Engineer: The target is a bacterial DUF6883 domain-containing protein.

Target sequence: MLLPADARIAPEKITDYLLRPRDEHDKSRFLALAGYTVRDANRLEQDIRMQLLPLAAVHAGEDRYGWRYIIRGRLTGPNGRALSVLSVWMTEKATGVTKFITLYSDR

Starting nanobody: QVQLVESGGALVQPGGSLRLSCAASGFFSIFDYDRWYRQAPGKEREWVAGIVSFLGIIKYEDSVKGRFTISRDDARNTVYLQMNSLKPEDTAVYYCAKEVLYDDGPPYEYWGQGTQVTVSS

Computed backbone of the complex, before any changes:
Amino acid sequence: MLLPADARIAPEKITDYLLRPRDEHDKSRFLALAGYTVRDANRLEQDIRMQLLPLAAVHAGEDRYGWRYIIRGRLTGPNGRALSVLSVWMTEKATGVTKFITLYSDR
Amino acid sequence: QVQLVESGGALVQPGGSLRLSCAASGFFSIFDYDRWYRQAPGKEREWVAGIVSFLGIIKYEDSVKGRFTISRDDARNTVYLQMNSLKPEDTAVYYCAKEVLYDDGPPYEYWGQGTQVTVSS
């Protein structure tokens, strides 16, 4: 199935989580392999929307708050390198809004 | 808001077994990085075991490998720690921690109140 093209990717997810170094479960060193730095927040958001969101989504669970989806794919960054990525998305039952939640290395 | 409640801590003899539970409640649909830590008197809190939700990766601290098993019941939002072959050095307060993946911001880490495990002959 395909998720809505207008799914929300919150700017705070990009700046305050994905690109922010963390002591545990850090995403920023993985994303740096494709050339994403803190100044590339707009590029990363656009790349997730254009390269991952259009791909086939797989239902990955449901609870009273929403439906969860996984999109596996390749994410090519500013330095031209492609990463294998598992991204997690959720459609909230109360609003019907689909939102980006997180991503993982999919090696 | 998430609340974590640990249970199952007890006094046991060396060689015994215990199963700890950590149940989550609140208005959240996604938990990641379920973990157990422990803190013995006069020592710093140390990581014991963890699960990465969507990758299914399970890791253990070296001293508990083969004796402890972490597991999850996703339907009940509960993580378990099965502790076998307990030793006096396993005596500690055991804490669970869960990372909630919020839909519009960075994740937030929640901690339980702890449950006492005492291994004494």
């Amino acid at each position: 199935m395909l998720l809505p093209a207008d799914a929300r990717i919150a700017p705070e997810k990009i700046t305050d989580y994905l690109l922010r170094p963390r002591d545990e479960h850090d995403k920023s060193r993985f994303l740096a392999l494709a050339g994403y730095t803190v100044r590339d927040a707009n590029r990363l958001e656009q790349d997730i929307r254009m390269q991952l969101l259009p791909l086939a989504a797989v239902h990955a669970g449901e609870d009273r708050y929403g439906w969860r989806y996984i999109i596996r794919g390749r994410l090519t960054g500013p330095n031209g390198r492609a990463l294998s990525v598992l991204s997690v998305w959720m459609t909230e039952k109360a609003t019907g809004v689909t939102k980006f939640i997180t991503l993982y290395s999919d090696r | 808001q998430v609340q974590l409640v640990e249970s199952g801590g007890a006094l046991v003899q060396p060689g015994g077994s215990l199963r700890l539970s950590c149940a989550a409640s609140g208005f959240f649909s996604i938990f990641d990085y379920d973990r157990w830590y422990r803190q013995a008197p006069g020592k710093e809190r140390e990581w014991v075991a963890g699960i990465v939700s969507f990758l299914g990766i399970i890791k253990y601290e070296d001293s508990v490998k083969g004796r402890f098993t972490i597991s999850r019941d996703d339907a009940r939002n509960t993580v378990y720690l099965q502790m076998n072959s307990l030793k006096p050095e396993d005596t500690a307060v055991y804490y669970c921690a869960k990372e909630v993946l919020y839909d519009d911001g960075p994740p937030y880490e929640y901690w339980g109140q702890g449950t006492q495990v005492t291994v004494s002959s």

Analyst: All structures and binding changes here are computed by a model rather than measured.

Engineer: Numbering sequentially, the first mutant has glutamate in place of the binder's Ser29 and asparagine in place of Tyr33 in CDR1, isoleucine in place of Leu55 in CDR2, and phenylalanine in place of Gly105 in CDR3. Tyr33 rests against target His25 and Leu55 against target Tyr104; the others only graze the surface. Would this hurt binding?

Analyst: No, no real effect is predicted, so the starting design remains our template. The pose shifts, Asn33 hydrogen-bonds to target Tyr104, and Ile55 also reaches target Ile70 and Leu86. Losses elsewhere may cancel these gains.

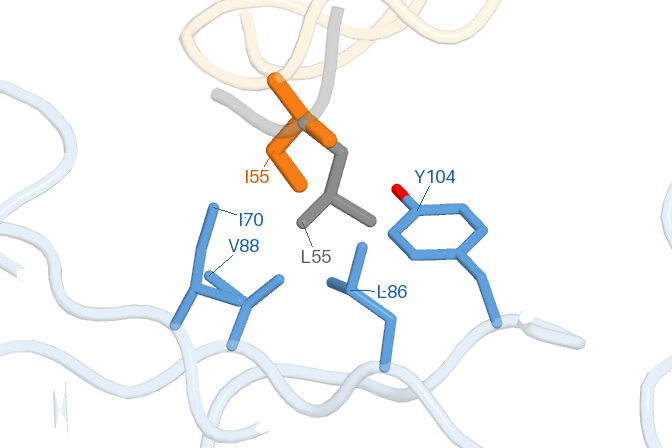
Isoleucine in place of Leu55 near target Ile70, Leu86 and Tyr104, with the old binder laid onto the new pose (old side chain gray, new orange, target blue). Throughout, dashed lines are the polar contacts of just the one model drawn; only those that persist from model to model count as bonds in the text.

Engineer: Rank arginine in place of Tyr33, the neighbor of target His25, against the template: which binds more strongly?

Analyst: The template is predicted to. The mutant finds no reliable pose; perhaps a long, positive side chain sits poorly near target Lys27.

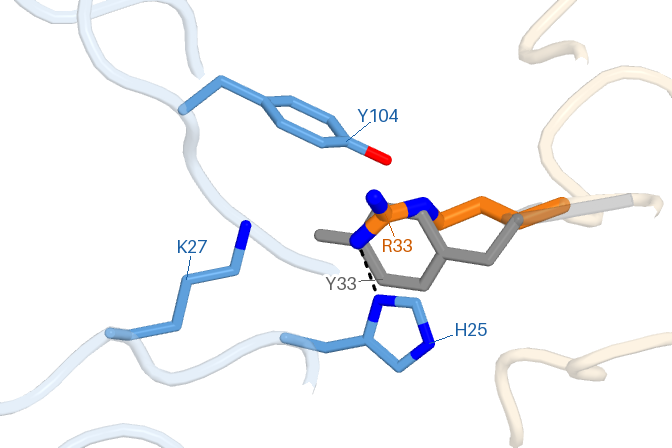
Arginine in place of Tyr33, with target His25, Lys27 and Tyr104.

Engineer: With glycine in place of Leu55, which leans on target Tyr104, is binding tightened or loosened?

Analyst: Neither, by the prediction. Glycine makes no lasting contact, but new ones elsewhere, including a hydrogen bond from binder Asp32 to target Tyr17, may compensate.

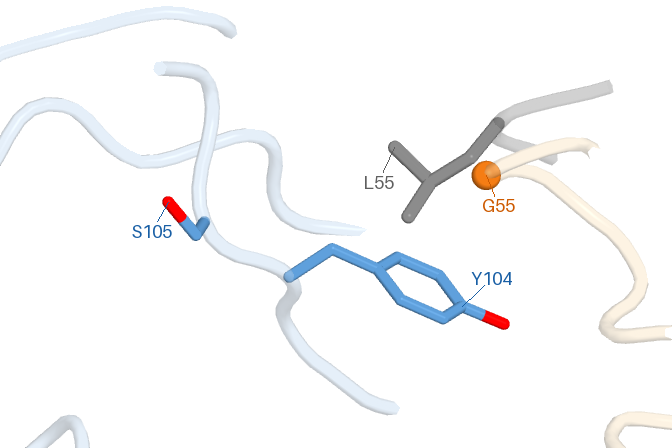
Glycine in place of Leu55, with the target's Tyr104 and Ser105.

Engineer: Pro106 in CDR3 lies against target Asp16. Would tyrosine in its place hurt?

Analyst: Yes, it's predicted to hurt badly. No dependable pose emerges, possibly because an aromatic ring is too bulky here.

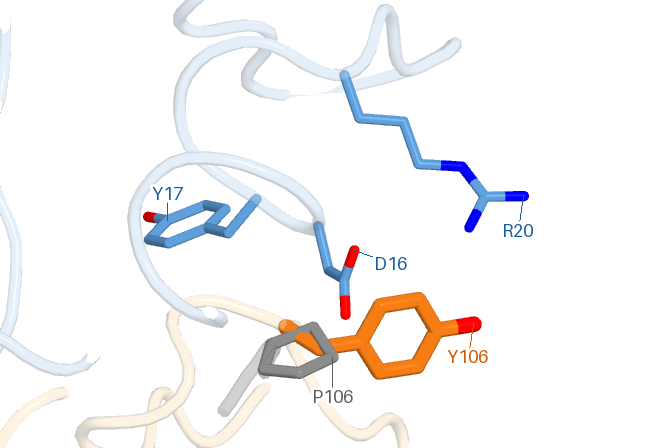
Tyrosine in place of Pro106, laid onto the template's pose near target Asp16, Tyr17 and Arg20.

Engineer: Take aspartate in place of Ser29, asparagine in place of Tyr33, tyrosine in place of Phe54 and phenylalanine in place of Pro106. Phe54, in CDR2, meets target Arg68, Val88 and Tyr104. Which is stronger, mutant or template?

Analyst: The template, by a wide predicted margin. The mutant cannot be placed reliably. Another ring at binder position 106 is a suspect, though the other mutations could contribute.

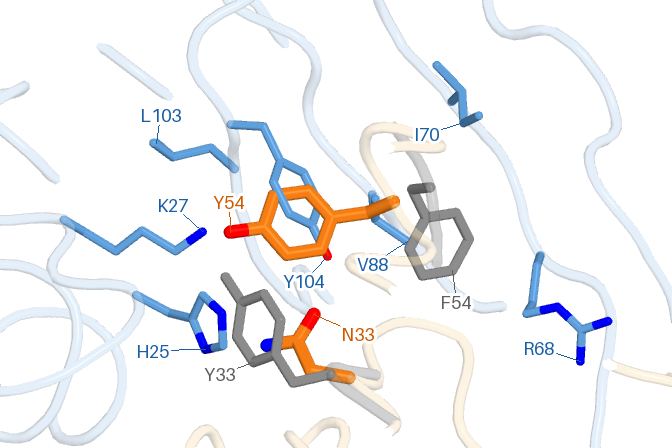
Tyrosine in place of Phe54 and asparagine in place of Tyr33, laid onto the template's pose near target His25, Arg68 and Tyr104.

Engineer: Arg35 in CDR1 forms a salt bridge with target Glu24. Does histidine in its place tighten or loosen binding?

Analyst: It tightens it in the model, and this becomes the template. His35 settles against target His25 and the pose shifts, bringing binder Phe27, Phe31 and Trp47 onto target Arg64, Ala60 and Glu24, respectively. The compact ring may allow packing worth more than the salt bridge.

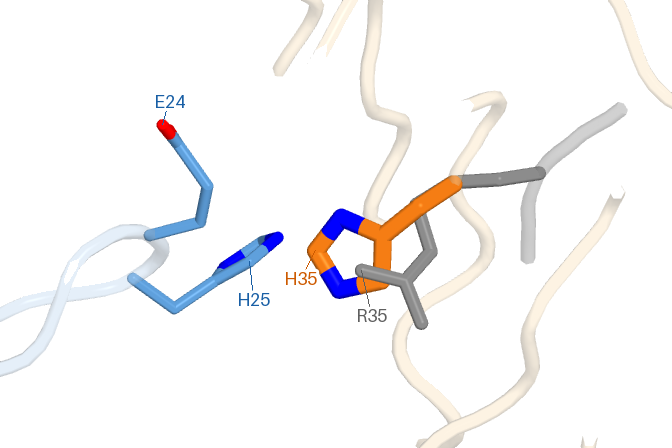
Histidine in place of Arg35, with target Glu24 and His25.

Engineer: Now arginine in place of Tyr33, glutamate in place of Val52, asparagine in place of Tyr102 and glycine in place of Pro107. In that order, the old residues touch the target at His25, Lys27 and Tyr104; faintly at Tyr104; at Tyr65 and Lys99; and at Tyr17 and Arg22. Would this hurt?

Analyst: Yes, a large loss is predicted, with no trustworthy pose. Arg33 was already unfavorable alone, and removing rings from CDR3 may cost packing and rigidity too.

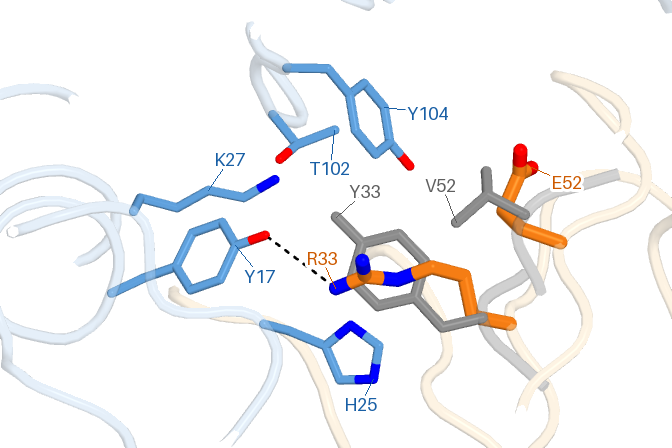
Arginine in place of Tyr33 and glutamate in place of Val52, with target His25, Lys27 and Tyr104.

Engineer: Asp104 in CDR3 salt-bridges target Arg8, contacts Ala10 and shares a backbone hydrogen bond with Lys13. How does glutamine in its place rank?

Analyst: The template is expected to bind more strongly. Gln104 only brushes target Arg8 and Lys13, and binder Tyr102 loses its backbone bond to target Lys99. A neutral amide cannot form the salt bridge, which is probably part of the cost.

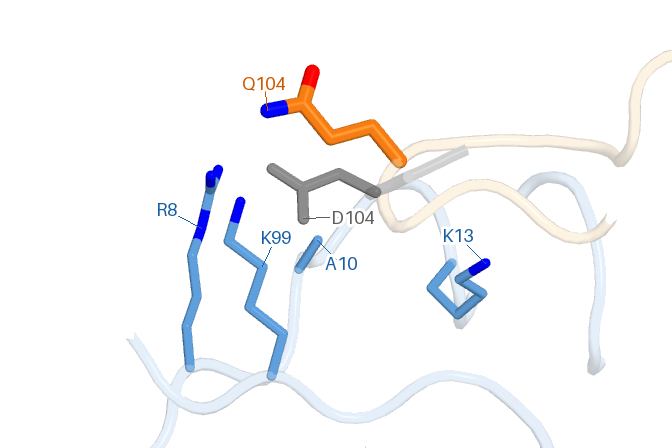
Glutamine in place of Asp104, with target Arg8, Ala10, Lys13 and Lys99.

Engineer: With isoleucine in place of Pro107, which sits against target Tyr17 and Arg22, is binding tightened or loosened?

Analyst: Greatly loosened, as modelled. Ile107 keeps Tyr17 but leaves Arg22, and other CDR3 contacts rearrange. Proline restricts the backbone, so it may be holding this loop in shape.

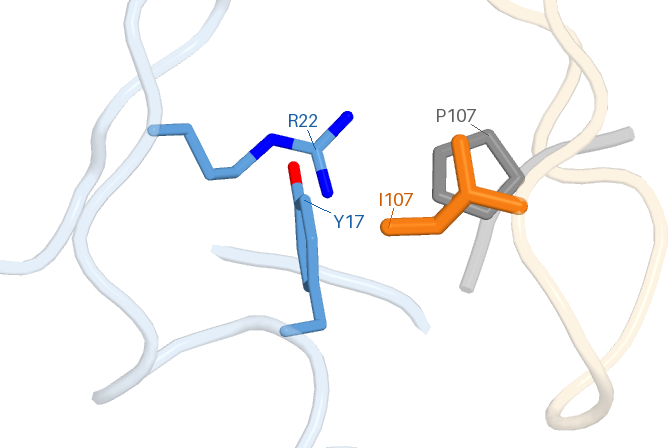
Isoleucine in place of Pro107, with target Tyr17 and Arg22.

Engineer: Binder Phe54 now rests on target Ile70. Would tryptophan in its place hurt?

Analyst: No, the prediction is essentially unchanged, and the template stays. The larger ring spreads over target Ala60, Ile70 and Val88; the contacts don't explain why that brings no gain.

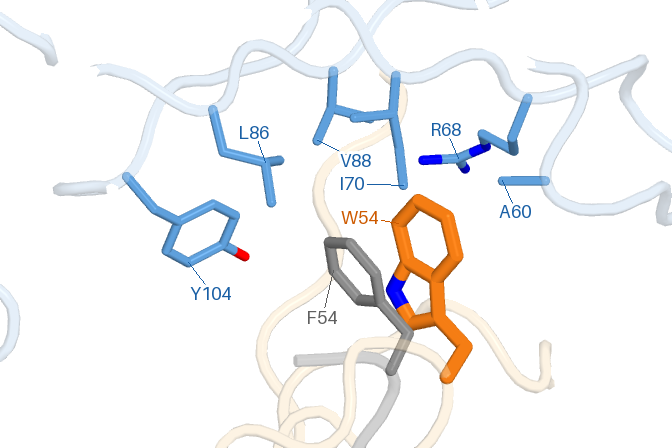
Tryptophan in place of Phe54, with target Ala60, Ile70 and Val88.

Engineer: Rank glutamate in place of Asp104, the partner of target Arg8, against the template.

Analyst: The template is computed to be stronger. Glu104 keeps the salt bridge but loses the backbone bond to target Lys13 and approaches the target's negative Glu12. Length apparently matters as well as charge.

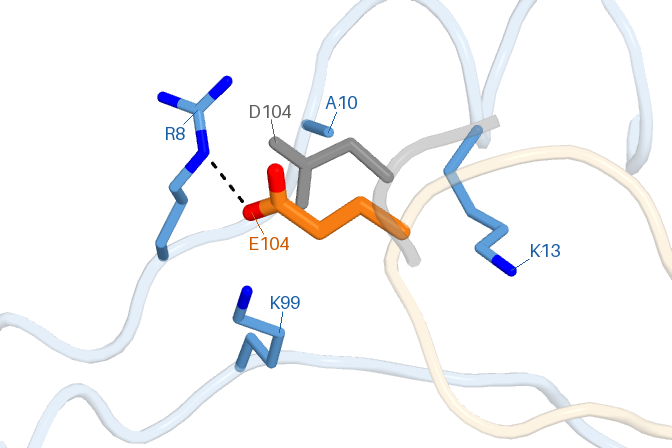
Glutamate in place of Asp104, with target Arg8, Ala10, Lys13 and Lys99.

Engineer: With aspartate in place of Pro107, beside target Tyr17 and Arg22, is binding tighter or looser?

Analyst: Far looser, by the prediction, and without a settled pose. A negative charge near Arg22 seemingly cannot replace proline's shape and stiffness.

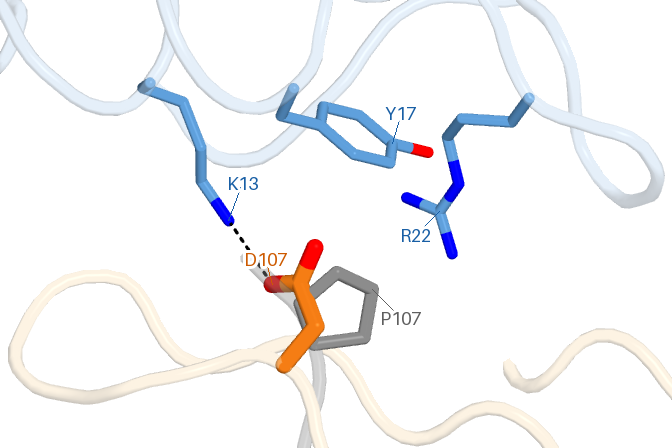
Aspartate in place of Pro107, with target Lys13, Tyr17 and Arg22.

Engineer: Consider glycine in place of Ile30, arginine in place of His35, histidine in place of Leu101 and proline in place of Asp103. Ile30 grazes target Ala60, His35 meets target His25, Leu101 covers target Tyr17, Ile101 and Thr102, and Asp103 has a backbone bond to target Lys13. Would this hurt?

Analyst: Yes, it's predicted to hurt. The pose shifts: His101 keeps leucine's packing partners and Pro103 finds new ones, but the backbone bonds at both positions vanish, and Arg35 hardly reaches His25. Undoing the earlier histidine gain plausibly contributes.

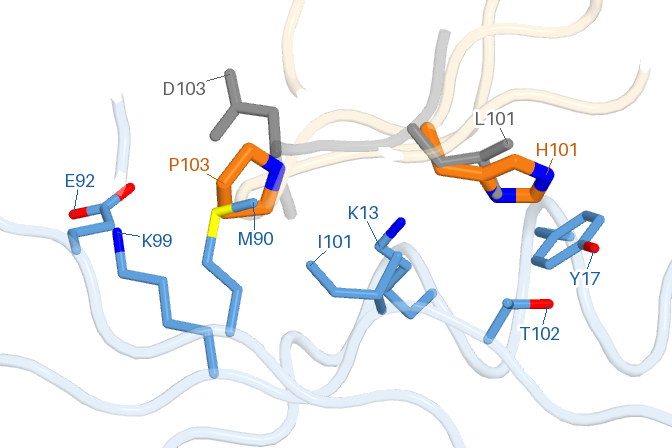
Histidine in place of Leu101 and proline in place of Asp103, with target Tyr17, Glu92, Lys99 and Ile101.

Engineer: Next, proline in place of Tyr33, tryptophan in place of Phe54, serine in place of Gly105 and alanine in place of Pro106. Their target partners are, in order, His25, Lys27 and Tyr104; Ile70; Lys13; and Asp16. Which binds more strongly, mutant or template?

Analyst: The mutant is predicted to be far stronger and becomes the template. Trp54 spans target Ala60, Arg68, Ile70 and Val88, Ala106 keeps target Asp16, and Pro33 and Ser105 make only glancing contact. Binder Ser29 gains a hydrogen bond to target Arg68, while Phe31 moves onto target Gly61 and Glu62. Tryptophan alone made no real difference, so the gain presumably needs some of the others, perhaps through reshaped loops.

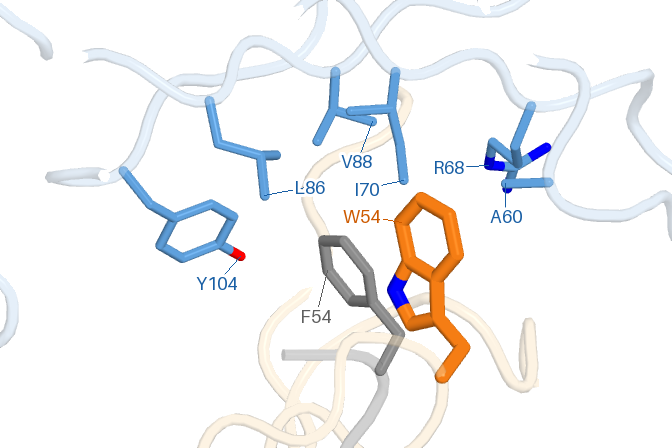
Tryptophan in place of Phe54, with target Ala60, Arg68, Ile70 and Val88.

Engineer: Take glutamate in place of Phe31, asparagine in place of His35, phenylalanine in place of Tyr102 and glutamine in place of Ser105. Phe31 lies along target Gly61 to Asp63 and Arg68, His35 holds target His25, and Tyr102 rests on target Tyr65 and Met90. Tightened or loosened?

Analyst: Much loosened, in the model. Glu31 salt-bridges target Arg68 but sits near the like-charged Asp63. Asn35 and Phe102 keep their hydrogen bonds without the packing, and Gln105 stays peripheral. Lost ring packing is a likely shared cause.

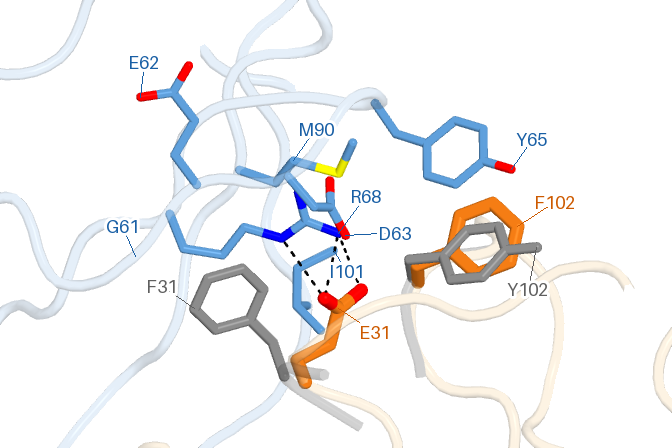
Glutamate in place of Phe31 and phenylalanine in place of Tyr102, with target Asp63, Tyr65, Arg68 and Met90.

Engineer: Would leucine in place of Pro107, still against target Tyr17, hurt?

Analyst: Yes, weaker binding is expected. Leu107 has no stable contact, and binder Asp103 and Ala106 let go of target Lys13 and Asp16. Again, proline seems to organize its neighbors.

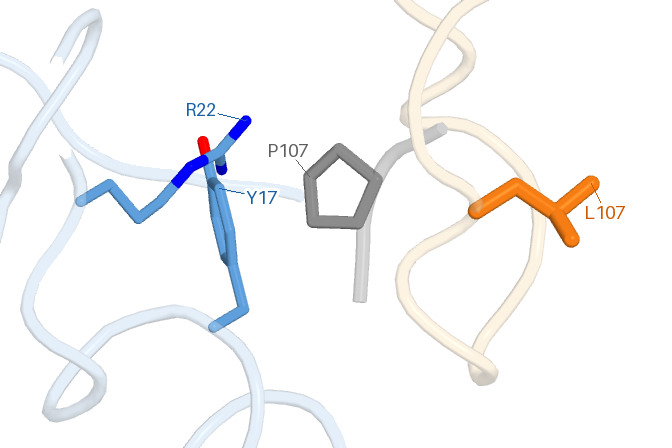
Leucine in place of Pro107, with target Tyr17 and Arg22.

Engineer: Now lysine in place of Ile30, arginine in place of His35, histidine in place of Leu101 and glycine in place of Ser105. His35 bonds to target His25 and Leu101 has a backbone bond to target Lys13; the others skim the surface. How does this rank?

Analyst: The template is predicted to be stronger. His101 reaches target Tyr17 and Ile101, while Lys30 and Gly105 touch little. Arg35 keeps His25 but nears the target's positive Arg22, and binder Asp104 nears target Glu12, so repulsion may contribute.

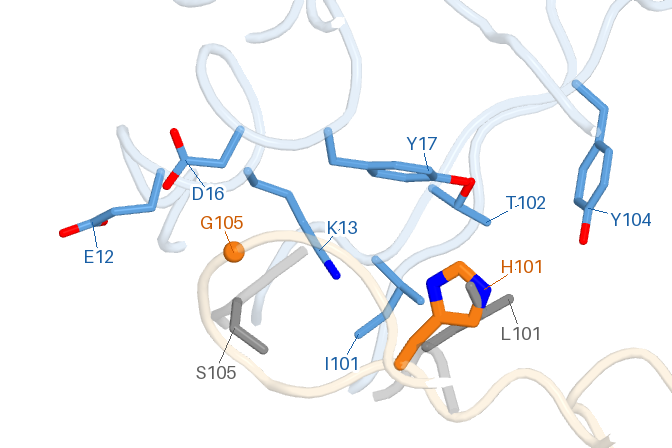
Histidine in place of Leu101 and glycine in place of Ser105, with target Lys13, Tyr17 and Ile101.

Engineer: Consider serine in place of His35 and histidine in place of Glu99, both at target His25, with glutamate in place of Asp103, bonded to target Lys13, and tyrosine in place of Asp104, paired with target Arg8 and Lys99. Tightened or loosened?

Analyst: Sharply loosened, as computed. His99 engages target His25, but Ser35 and Glu103 scarcely touch anything. Tyr104 makes a backbone bond to target Lys13 and forfeits the salt bridges, a probable cost given the earlier single mutations there.

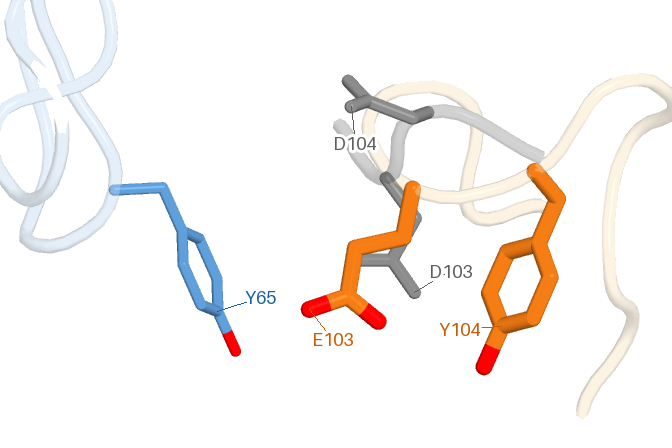
Tyrosine in place of Asp104 and glutamate in place of Asp103, with target Tyr65 and the old binder laid onto the new pose.

Engineer: Take aspartate in place of Ser29, valine in place of Trp54, leucine in place of Glu99 and isoleucine in place of Leu101. Ser29 hydrogen-bonds to target Asp63 and Arg68; the others meet the target's Ile70 patch, His25 and Lys13, respectively. Would this hurt?

Analyst: Yes, it's predicted to hurt severely. With no credible pose, the cause is uncertain: aspartate might repel Asp63, and valine may be too small to cover the patch.

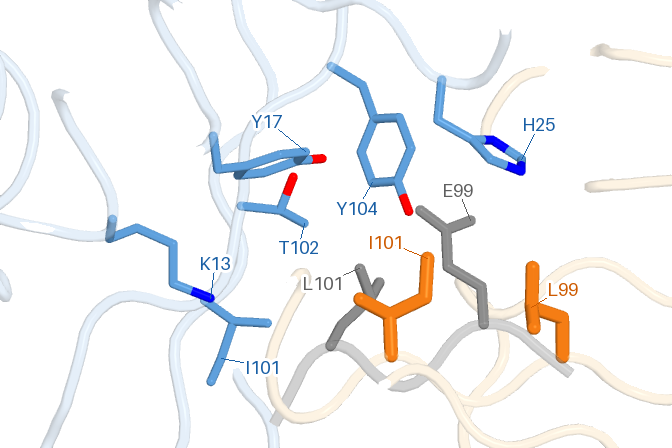
Isoleucine in place of Leu101 and leucine in place of Glu99, with target Lys13, Tyr17 and His25.

Engineer: Which design comes out best overall?

Analyst: The one with proline in place of Tyr33, histidine in place of Arg35, tryptophan in place of Phe54, serine in place of Gly105 and alanine in place of Pro106. It is predicted to bind far better than the start, with a confidently modelled interface.

Its sequence: QVQLVESGGALVQPGGSLRLSCAASGFFSIFDPDHWYRQAPGKEREWVAGIVSWLGIIKYEDSVKGRFTISRDDARNTVYLQMNSLKPEDTAVYYCAKEVLYDDSAPYEYWGQGTQVTVSS

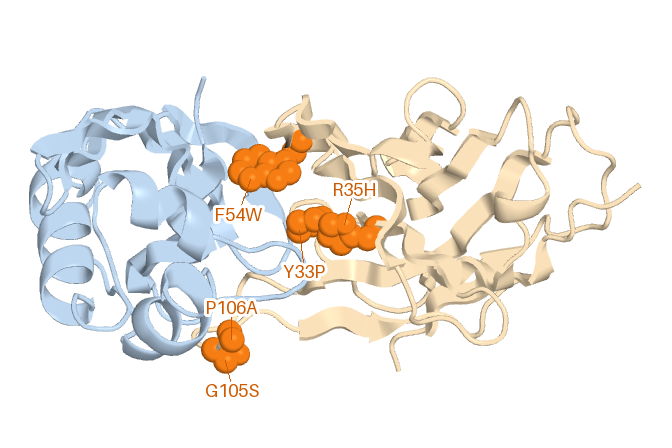
The whole final complex, target pale blue and binder pale orange, with side chains that differ from the start as orange spheres.

Engineer: What does this target want from a binder?

Analyst: The predictions favor aromatic and nonpolar side chains across the target's strands: Phe31 along target Gly61 to Asp63, Trp54 over target Ile70 and Val88, and Tyr102 against target Met90 and nearby Tyr65. Binder Ser29 adds hydrogen bonds to target Asp63 and Arg68. Binder Val52, Leu55 and Ile57 surround target Tyr104, though Leu55 looked dispensable in the starting design. Opposite target His25, histidine is favored over arginine at binder position 35, the only gain traced to a single mutation.

In CDR3, they favor a short acid, Asp104, between target Arg8 and Lys99, a small residue at 106 against target Asp16, and proline at 107 against target Tyr17, with backbone bonds to target Lys13 and Lys99 preserved. They argue against arginine at binder position 33, a longer or neutral side chain at 104, aromatic bulk at 106 and replacing Pro107.